# Reshaping a nanobody against a MazF family protein

Our target is a MazF family transcriptional regulator from Nitrospirota: MTSYDRGDVVLATLPFSGLTGIKQRPAVVVSAPHPSVDLLLLPPTSKLEHLQLGEFALADWKAAGLLFPSAIKRGLFTLDSARINRRFGRLTTADQEGLNRALRLWLGL

Our starting nanobody: QVQLQESGGGLVQAGGSLRLSCAVSGSTSNIEVLDWYRQAPGKQRELVASLLSGGSTYYADSVKGRFTITRDNAKNTVYLQMNSLKPEDTAVYYCHALEMLSDGIIVTISYWGQGTQVTVSS

Predicted complex (target, then binder):
């Protein structure tokens, strides 16, 4: 089966506007490969204003496969890998470093 | 809001070539990905080729070097040039578009064409 690495940008089936709205959304894989099928994901947002502690705009959203300037904000999801449609991008090394800093701050590491 | 119409399928001998076309109409400004998929009898639909809005392309290993995805922006048409065709390429080929929308969060919507049959005889 397909393995997803930290920093991959995937198309995932996630809740939208509560539990009744389900849409496919881009999401960044933030978990390391694990025998469990569950992934930890951060969906990027096009809302770039008022970035809070740890939140950052992607330097290269096009490498991530996104159509819009995008930011990583707090909003971690756990998802079964079976709900991943496909990989279509990957964060650059610089943006992965930004992600690492954000995760350390948000998780108290 | 996006309509896709495939054409160009048919019967071709092994080693031959075929060019599939997909006319894209409707609200096309937010399309991030244009793809070709194929589905052989008894198999799952598989991604064959992708063209991202930034120009990056992807090809399945089974078609790499033989198939080429291109876009004619003036005609709003996506092409799949298929060279050195093999009987294993026999399938229904589907055009697919992924619209990427932003309303505070980023979401996508898939659109599919009706498919066009490609049959490669040995």

We number residues sequentially along each chain, without an antibody numbering scheme. Every structure and binding outcome we discuss comes from computation, not from measurement.

Let's begin with the site. The nanobody's CDR3 makes most of the contacts: M100 rests among the target's L66, L67, F68 and F88, while residues 104 to 108 run past the target's K23 to P26, T45 and L11. The target's R86 takes a salt bridge from D35 in CDR1 and a hydrogen bond from S50 in CDR2.

We compare each design with the working design, the best so far, which to begin with is the starting nanobody.

## L52->F and S102->I

We first make L52->F in CDR2 and S102->I in CDR3, and the design scores far below the start. L52 only grazes the target's F88, while S102 hydrogen-bonds to the target's S46 and lies against F68. With both enlarged, the calculation cannot place the nanobody reliably. Crowding is plausible, but we cannot say where, and we keep neither change.

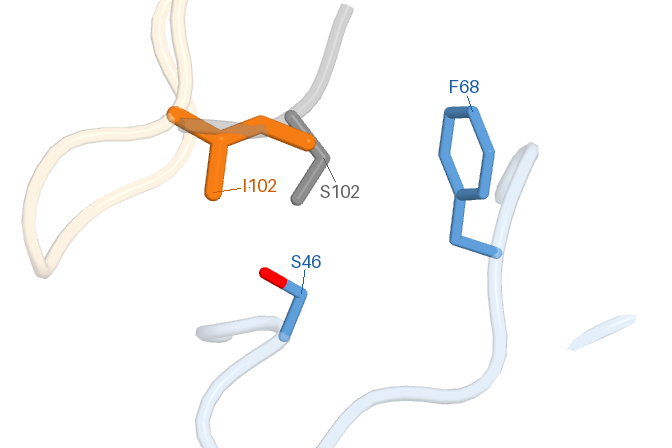
S102->I near the target's S46 and F68, with the old side chain gray, the new one orange and target residues blue. The close-ups each come from a single predicted structure, whose polar contacts are dashed; only those that persist from model to model count as bonds in the text.

## S102->A and T108->V

Next come S102->A and T108->V, both in CDR3, and they are predicted to strengthen binding greatly. Alanine gives up the hydrogen bond to the target's S46 but stays against F68. Valine, shaped like threonine without the hydroxyl, loses a side-chain hydrogen bond to the backbone of the target's Q24. It keeps the bond between the two backbones and nestles against L11, Q24 and F88.

CDR1 also gains contacts with the target's F68 and F88, though L98 leaves L11. Nonpolar side chains may suit these greasy surroundings better than hydroxyls, but we cannot divide the credit. This becomes the working design.

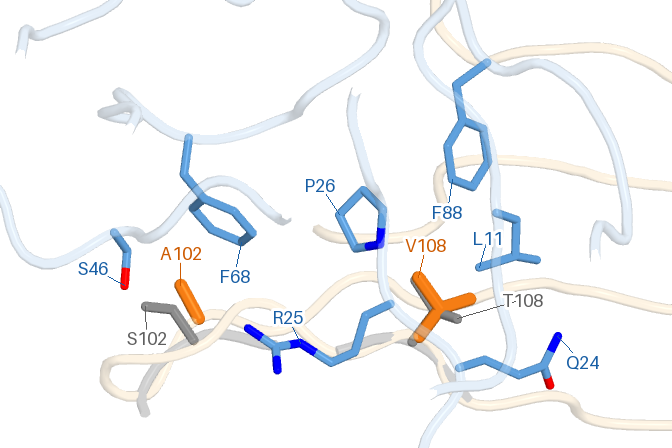
S102->A and T108->V with the target's L11, Q24, P26, S46, F68 and F88.

## V33->I

In CDR1, V33->I is disfavored by the calculation. Isoleucine touches the same target residues as valine, R86 and F88, while the nanobody's N30 and E32 lose their contacts with F68 and F88, respectively. The extra carbon may nudge the loop away. We keep valine.

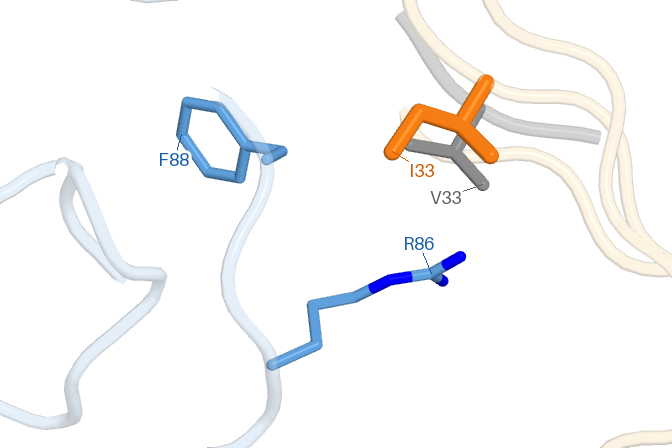
V33->I beside the target's R86 and F88.

## V33->Y

At the same position, V33->Y is predicted to weaken binding. Tyrosine retains the target's R86 and F88, reaches L67 and hydrogen-bonds to the backbone of G65. Elsewhere, contacts come and go, with the nanobody's N30 leaving F68 and V108 leaving F88. Reaching farther does not guarantee a better fit, and valine stays.

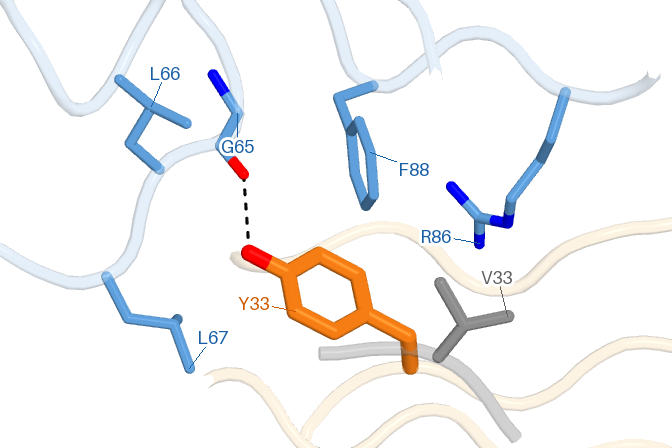
V33->Y with the target's G65, L67, R86 and F88.

## E32->F

One residue earlier, E32->F is predicted to strengthen binding. Both side chains lie against the target's L67 and F88, but an aromatic ring is probably a better partner for these hydrophobic residues than a charged carboxylate, which prefers water.

The rest of the interface adjusts. The nanobody's L98 regains L11, I106 reaches P44 and V108 reaches P26, while N30 and V33 slip off F68 and F88. We carry F32 forward in the working design.

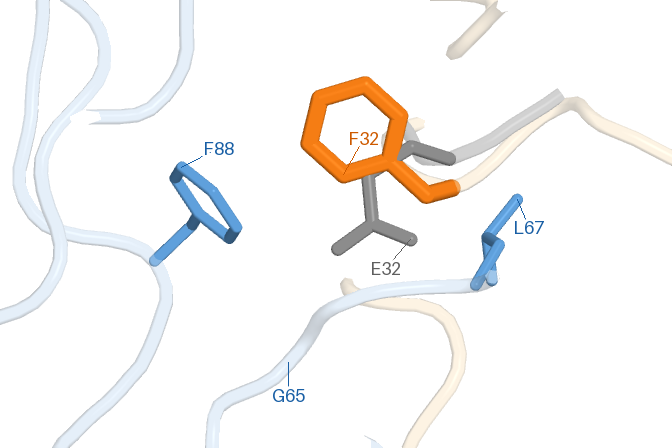
E32->F beside the target's G65, L67 and F88.

## V33->I and Y58->E

With F32 in place, V33->I and Y58->E together score about level with the working design. Where valine now only brushes the target's R86, isoleucine contacts R86 and F88, but the nanobody's L52 loses F88. Position 58, in CDR2, has no lasting target contact either way. Isoleucine was disfavored before, but both its neighbor and its companion change differ here, so the cause is unclear. We adopt neither.

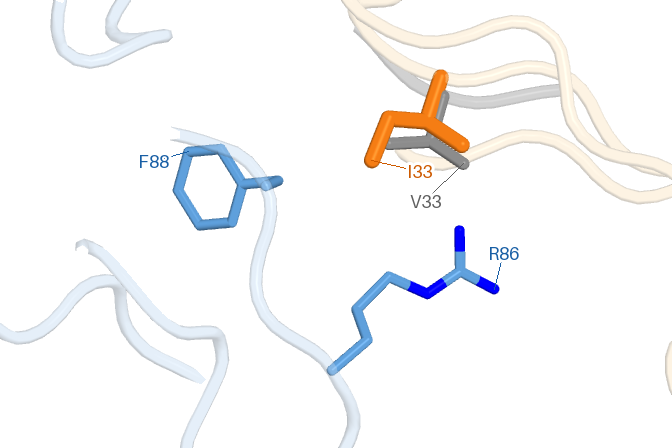
V33->I next to the target's R86 and F88.

## M100->I

Back in CDR3, M100->I scores below the working design. Methionine spans the target's L66, L67, F68 and F88, whereas isoleucine holds only L67 and F68. Both are hydrophobic, so shape is the likely issue: a long, flexible chain can follow a surface that a shorter, branched one cannot. Methionine remains.

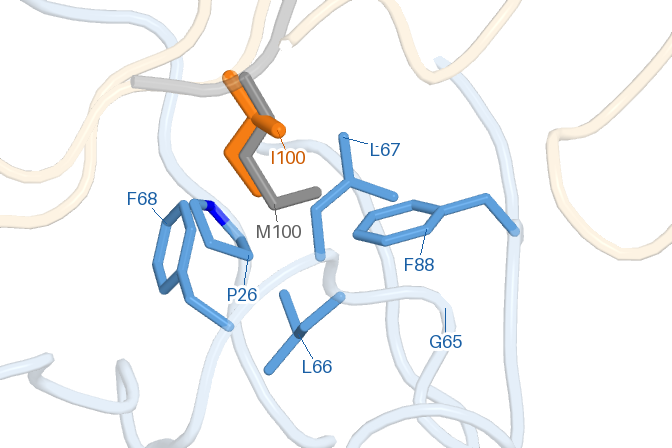
M100->I among the target's L66, L67, F68 and F88.

## V33->G

Removing a side chain with V33->G leaves predicted binding essentially unchanged. The faint contact with the target's R86 disappears, and the nanobody's S110 picks up a hydrogen bond to Q24. Valine seems to contribute little here, but with nothing gained, we leave it.

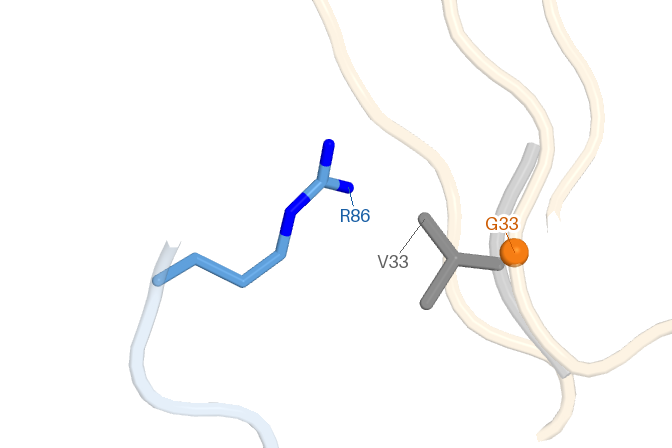
V33->G near the target's R86.

## V33->L and L98->I

The pair V33->L and L98->I is disfavored by the calculation. Leucine at 33 settles against the target's R86. At 98, in CDR3, the leucine that lay against the target's L11 gives way to an isoleucine that only skims L11 and R86, and the nanobody's V108 loses P26. Looser packing may be the cost, though either change could be responsible. We drop both.

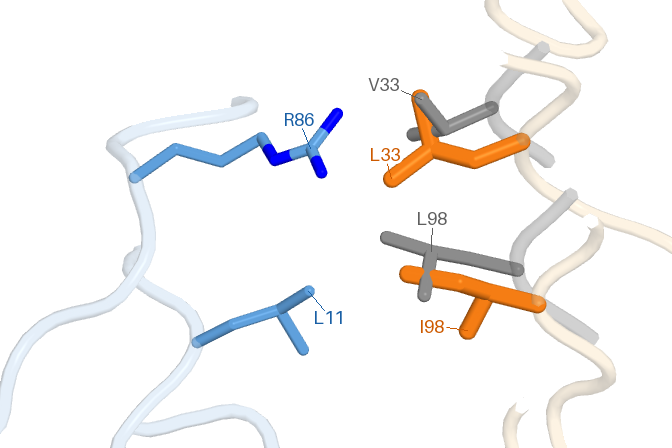
V33->L and L98->I with the target's L11 and R86.

## G54->D

In CDR2, G54->D makes no appreciable difference to predicted binding. Neither residue stays in touch with the target, so the new charge presumably sits in solvent. The working design stands.

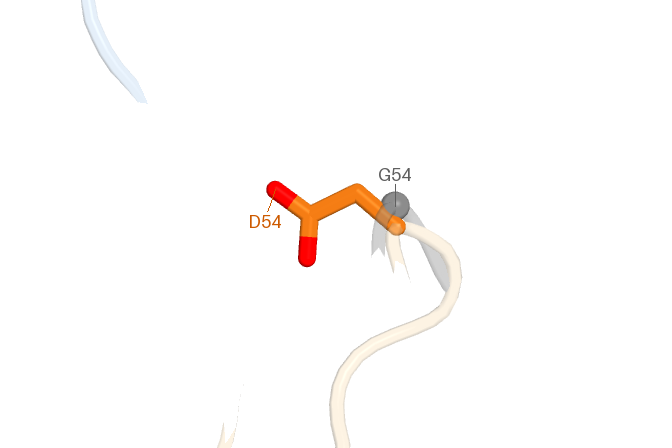
G54->D, with no target residue near enough to draw.

## S50->G and I106->V

Combining S50->G with I106->V is predicted to weaken binding sharply. Glycine cannot make serine's hydrogen bond to the target's R86, and the nanobody's framework residue Y37 loses its bond to that arginine too. Valine at 106 keeps the target's P26 and T45, trades P44 for S46 and adds a backbone hydrogen bond to R25. The damage could come from either end of the interface, and we discard both changes.

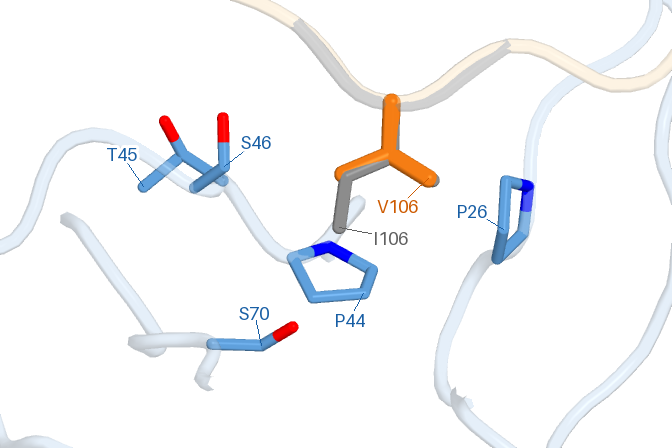
I106->V with the target's P26, P44, T45 and S46.

## V33->E and V108->L

With V33->E and V108->L, the design scores far below the working design. Glutamate forms a salt bridge with the target's R86, which sounds attractive, but the nanobody's D35 and Y37 both lose their bonds to it. The new acid may simply displace established partners.

Leucine at 108 retains the target's L11 and the backbone bond to Q24, but exchanges P26 for R25. The nanobody's F32 also leaves L67. We cannot separate the two effects, and keep neither change.

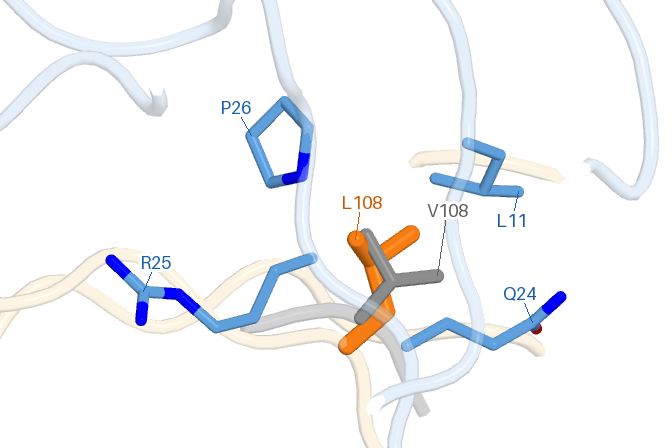
V108->L with the target's L11, Q24, R25 and P26.

## L52->I

The swap L52->I is neither favored nor disfavored by the calculation. Leucine leans on the target's F88, while isoleucine scarcely reaches it, suggesting that this contact matters little. We retain leucine.

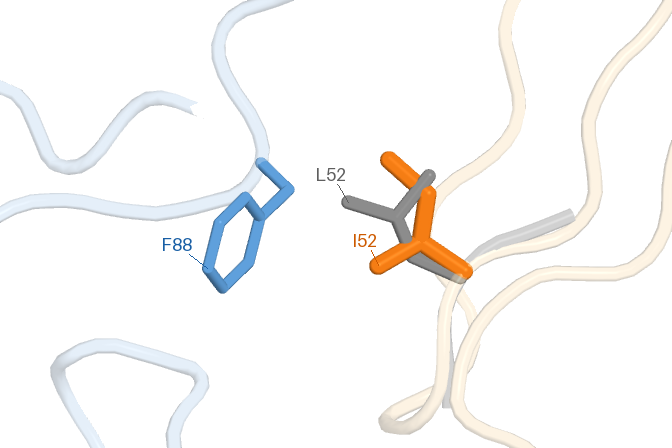
L52->I beside the target's F88.

## V108->P

In CDR3, V108->P is strongly disfavored, and the calculation finds no dependable arrangement for the complex. Valine sits among the target's L11, Q24 and P26 and pairs its backbone with that of Q24. Proline lacks an amide hydrogen and constrains the chain, so it probably breaks this pairing. Valine stays.

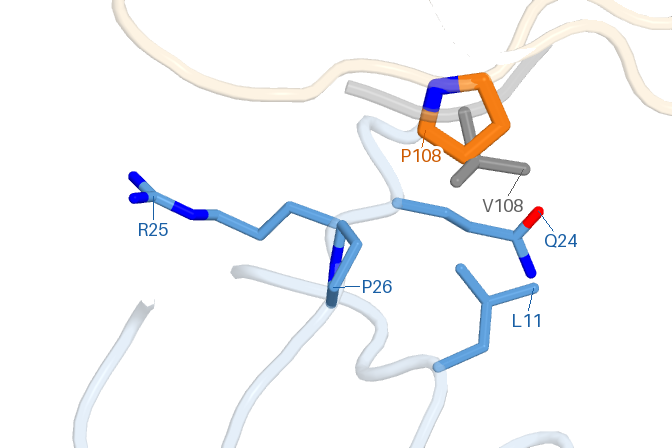
V108->P with the target's L11, Q24, R25 and P26.

## S50->T

The design with S50->T scores about the same as the working design, which we keep. Threonine has a hydroxyl too, yet serine's hydrogen bond to the target's R86 fades to a glancing contact. That bond alone thus appears dispensable, so its loss may not explain the earlier drop with S50->G and I106->V.

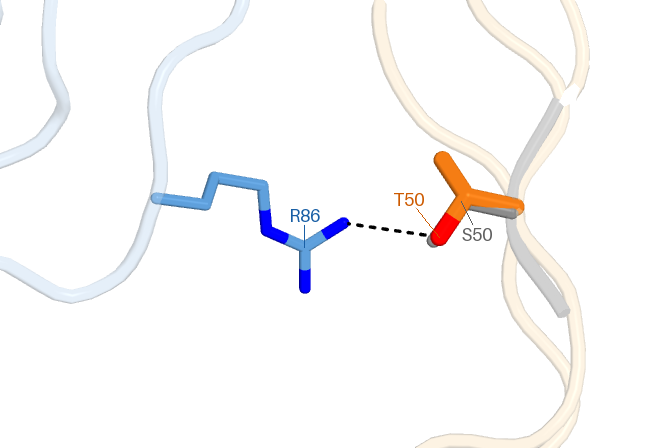
S50->T near the target's R86.

## G104->F and I105->T

Two neighboring CDR3 changes, G104->F and I105->T, are predicted to weaken binding. Glycine's backbone hydrogen bond to the target's T45 vanishes, and the phenylalanine merely brushes K47. Threonine at 105 adds a hydrogen bond to the target's R25 but gives up isoleucine's contact with F16. The new bond apparently fails to repay these losses, and we take neither change.

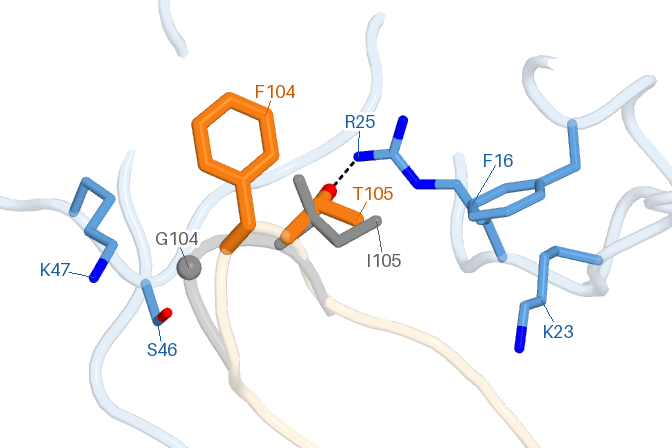
G104->F and I105->T with the target's F16, R25 and K47.

## G104->Q and I106->V

Pairing G104->Q with I106->V puts the score far below that of the working design. Again the backbone bond to the target's T45 is lost, with glutamine only grazing T45 and K47. Valine holds the target's P26 but lets go of P44 and T45.

Glycine may allow a backbone shape that other residues resist, and valine may be too short. Both designs containing V106 score far lower, but each carries another change, so these remain inferences. The working design is unchanged.

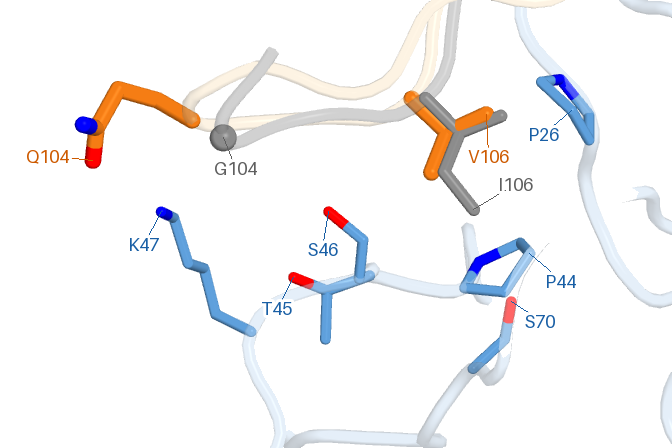
G104->Q and I106->V with the target's P26, P44, T45 and K47.

## I106->L

On its own, I106->L leaves predicted binding about where it was. Leucine keeps the target's P26 and P44 and exchanges T45 for F68, while the nanobody's M100 gains P26. This spot seems to accept either shape at this size. We stay with isoleucine.

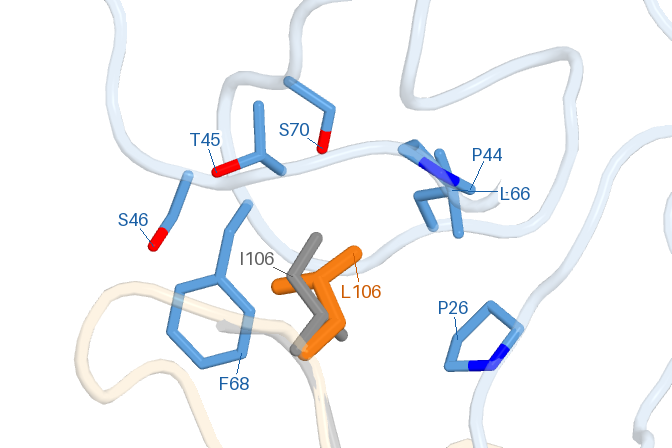
I106->L with the target's P26, P44, T45 and F68.

## What this target wants

The best design overall carries E32->F, S102->A and T108->V. It scores far above the start, and its interface is predicted with confidence.

Its sequence: QVQLQESGGGLVQAGGSLRLSCAVSGSTSNIFVLDWYRQAPGKQRELVASLLSGGSTYYADSVKGRFTITRDNAKNTVYLQMNSLKPEDTAVYYCHALEMLADGIIVVISYWGQGTQVTVSS

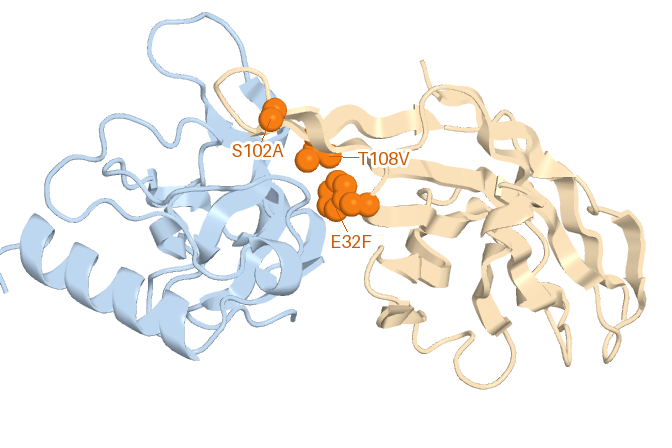
The final complex, with the target pale blue, the nanobody pale orange and side chains that differ from the start as orange spheres.

The predictions favor well-fitted nonpolar side chains over the target's L66, L67, F68 and F88: an aromatic ring at nanobody position 32, a long, flexible methionine at 100 and a small alanine at 102. Alanine was favored together with valine at 108, which meets the target's L11 and P26 while preserving the backbone bond to Q24.

They also favor keeping L98 against the target's L11, G104 bonded to T45, I105 against F16, and isoleucine or leucine at 106, although the evidence for 98, 104 and 105 comes from paired changes. The target's R86 appears well served by the nanobody's D35 and Y37, with serine or threonine at 50.

The calculations argue against proline at 108 and isoleucine at 100, and suggest caution with valine at 106 or a competing acid at 33. Added bulk at 33 never improves the prediction, and the changes tried at 52, 54 and 58 offer no gain. Above all, they favor protecting the backbone hydrogen bonds and matching the shape of the target's hydrophobic surface.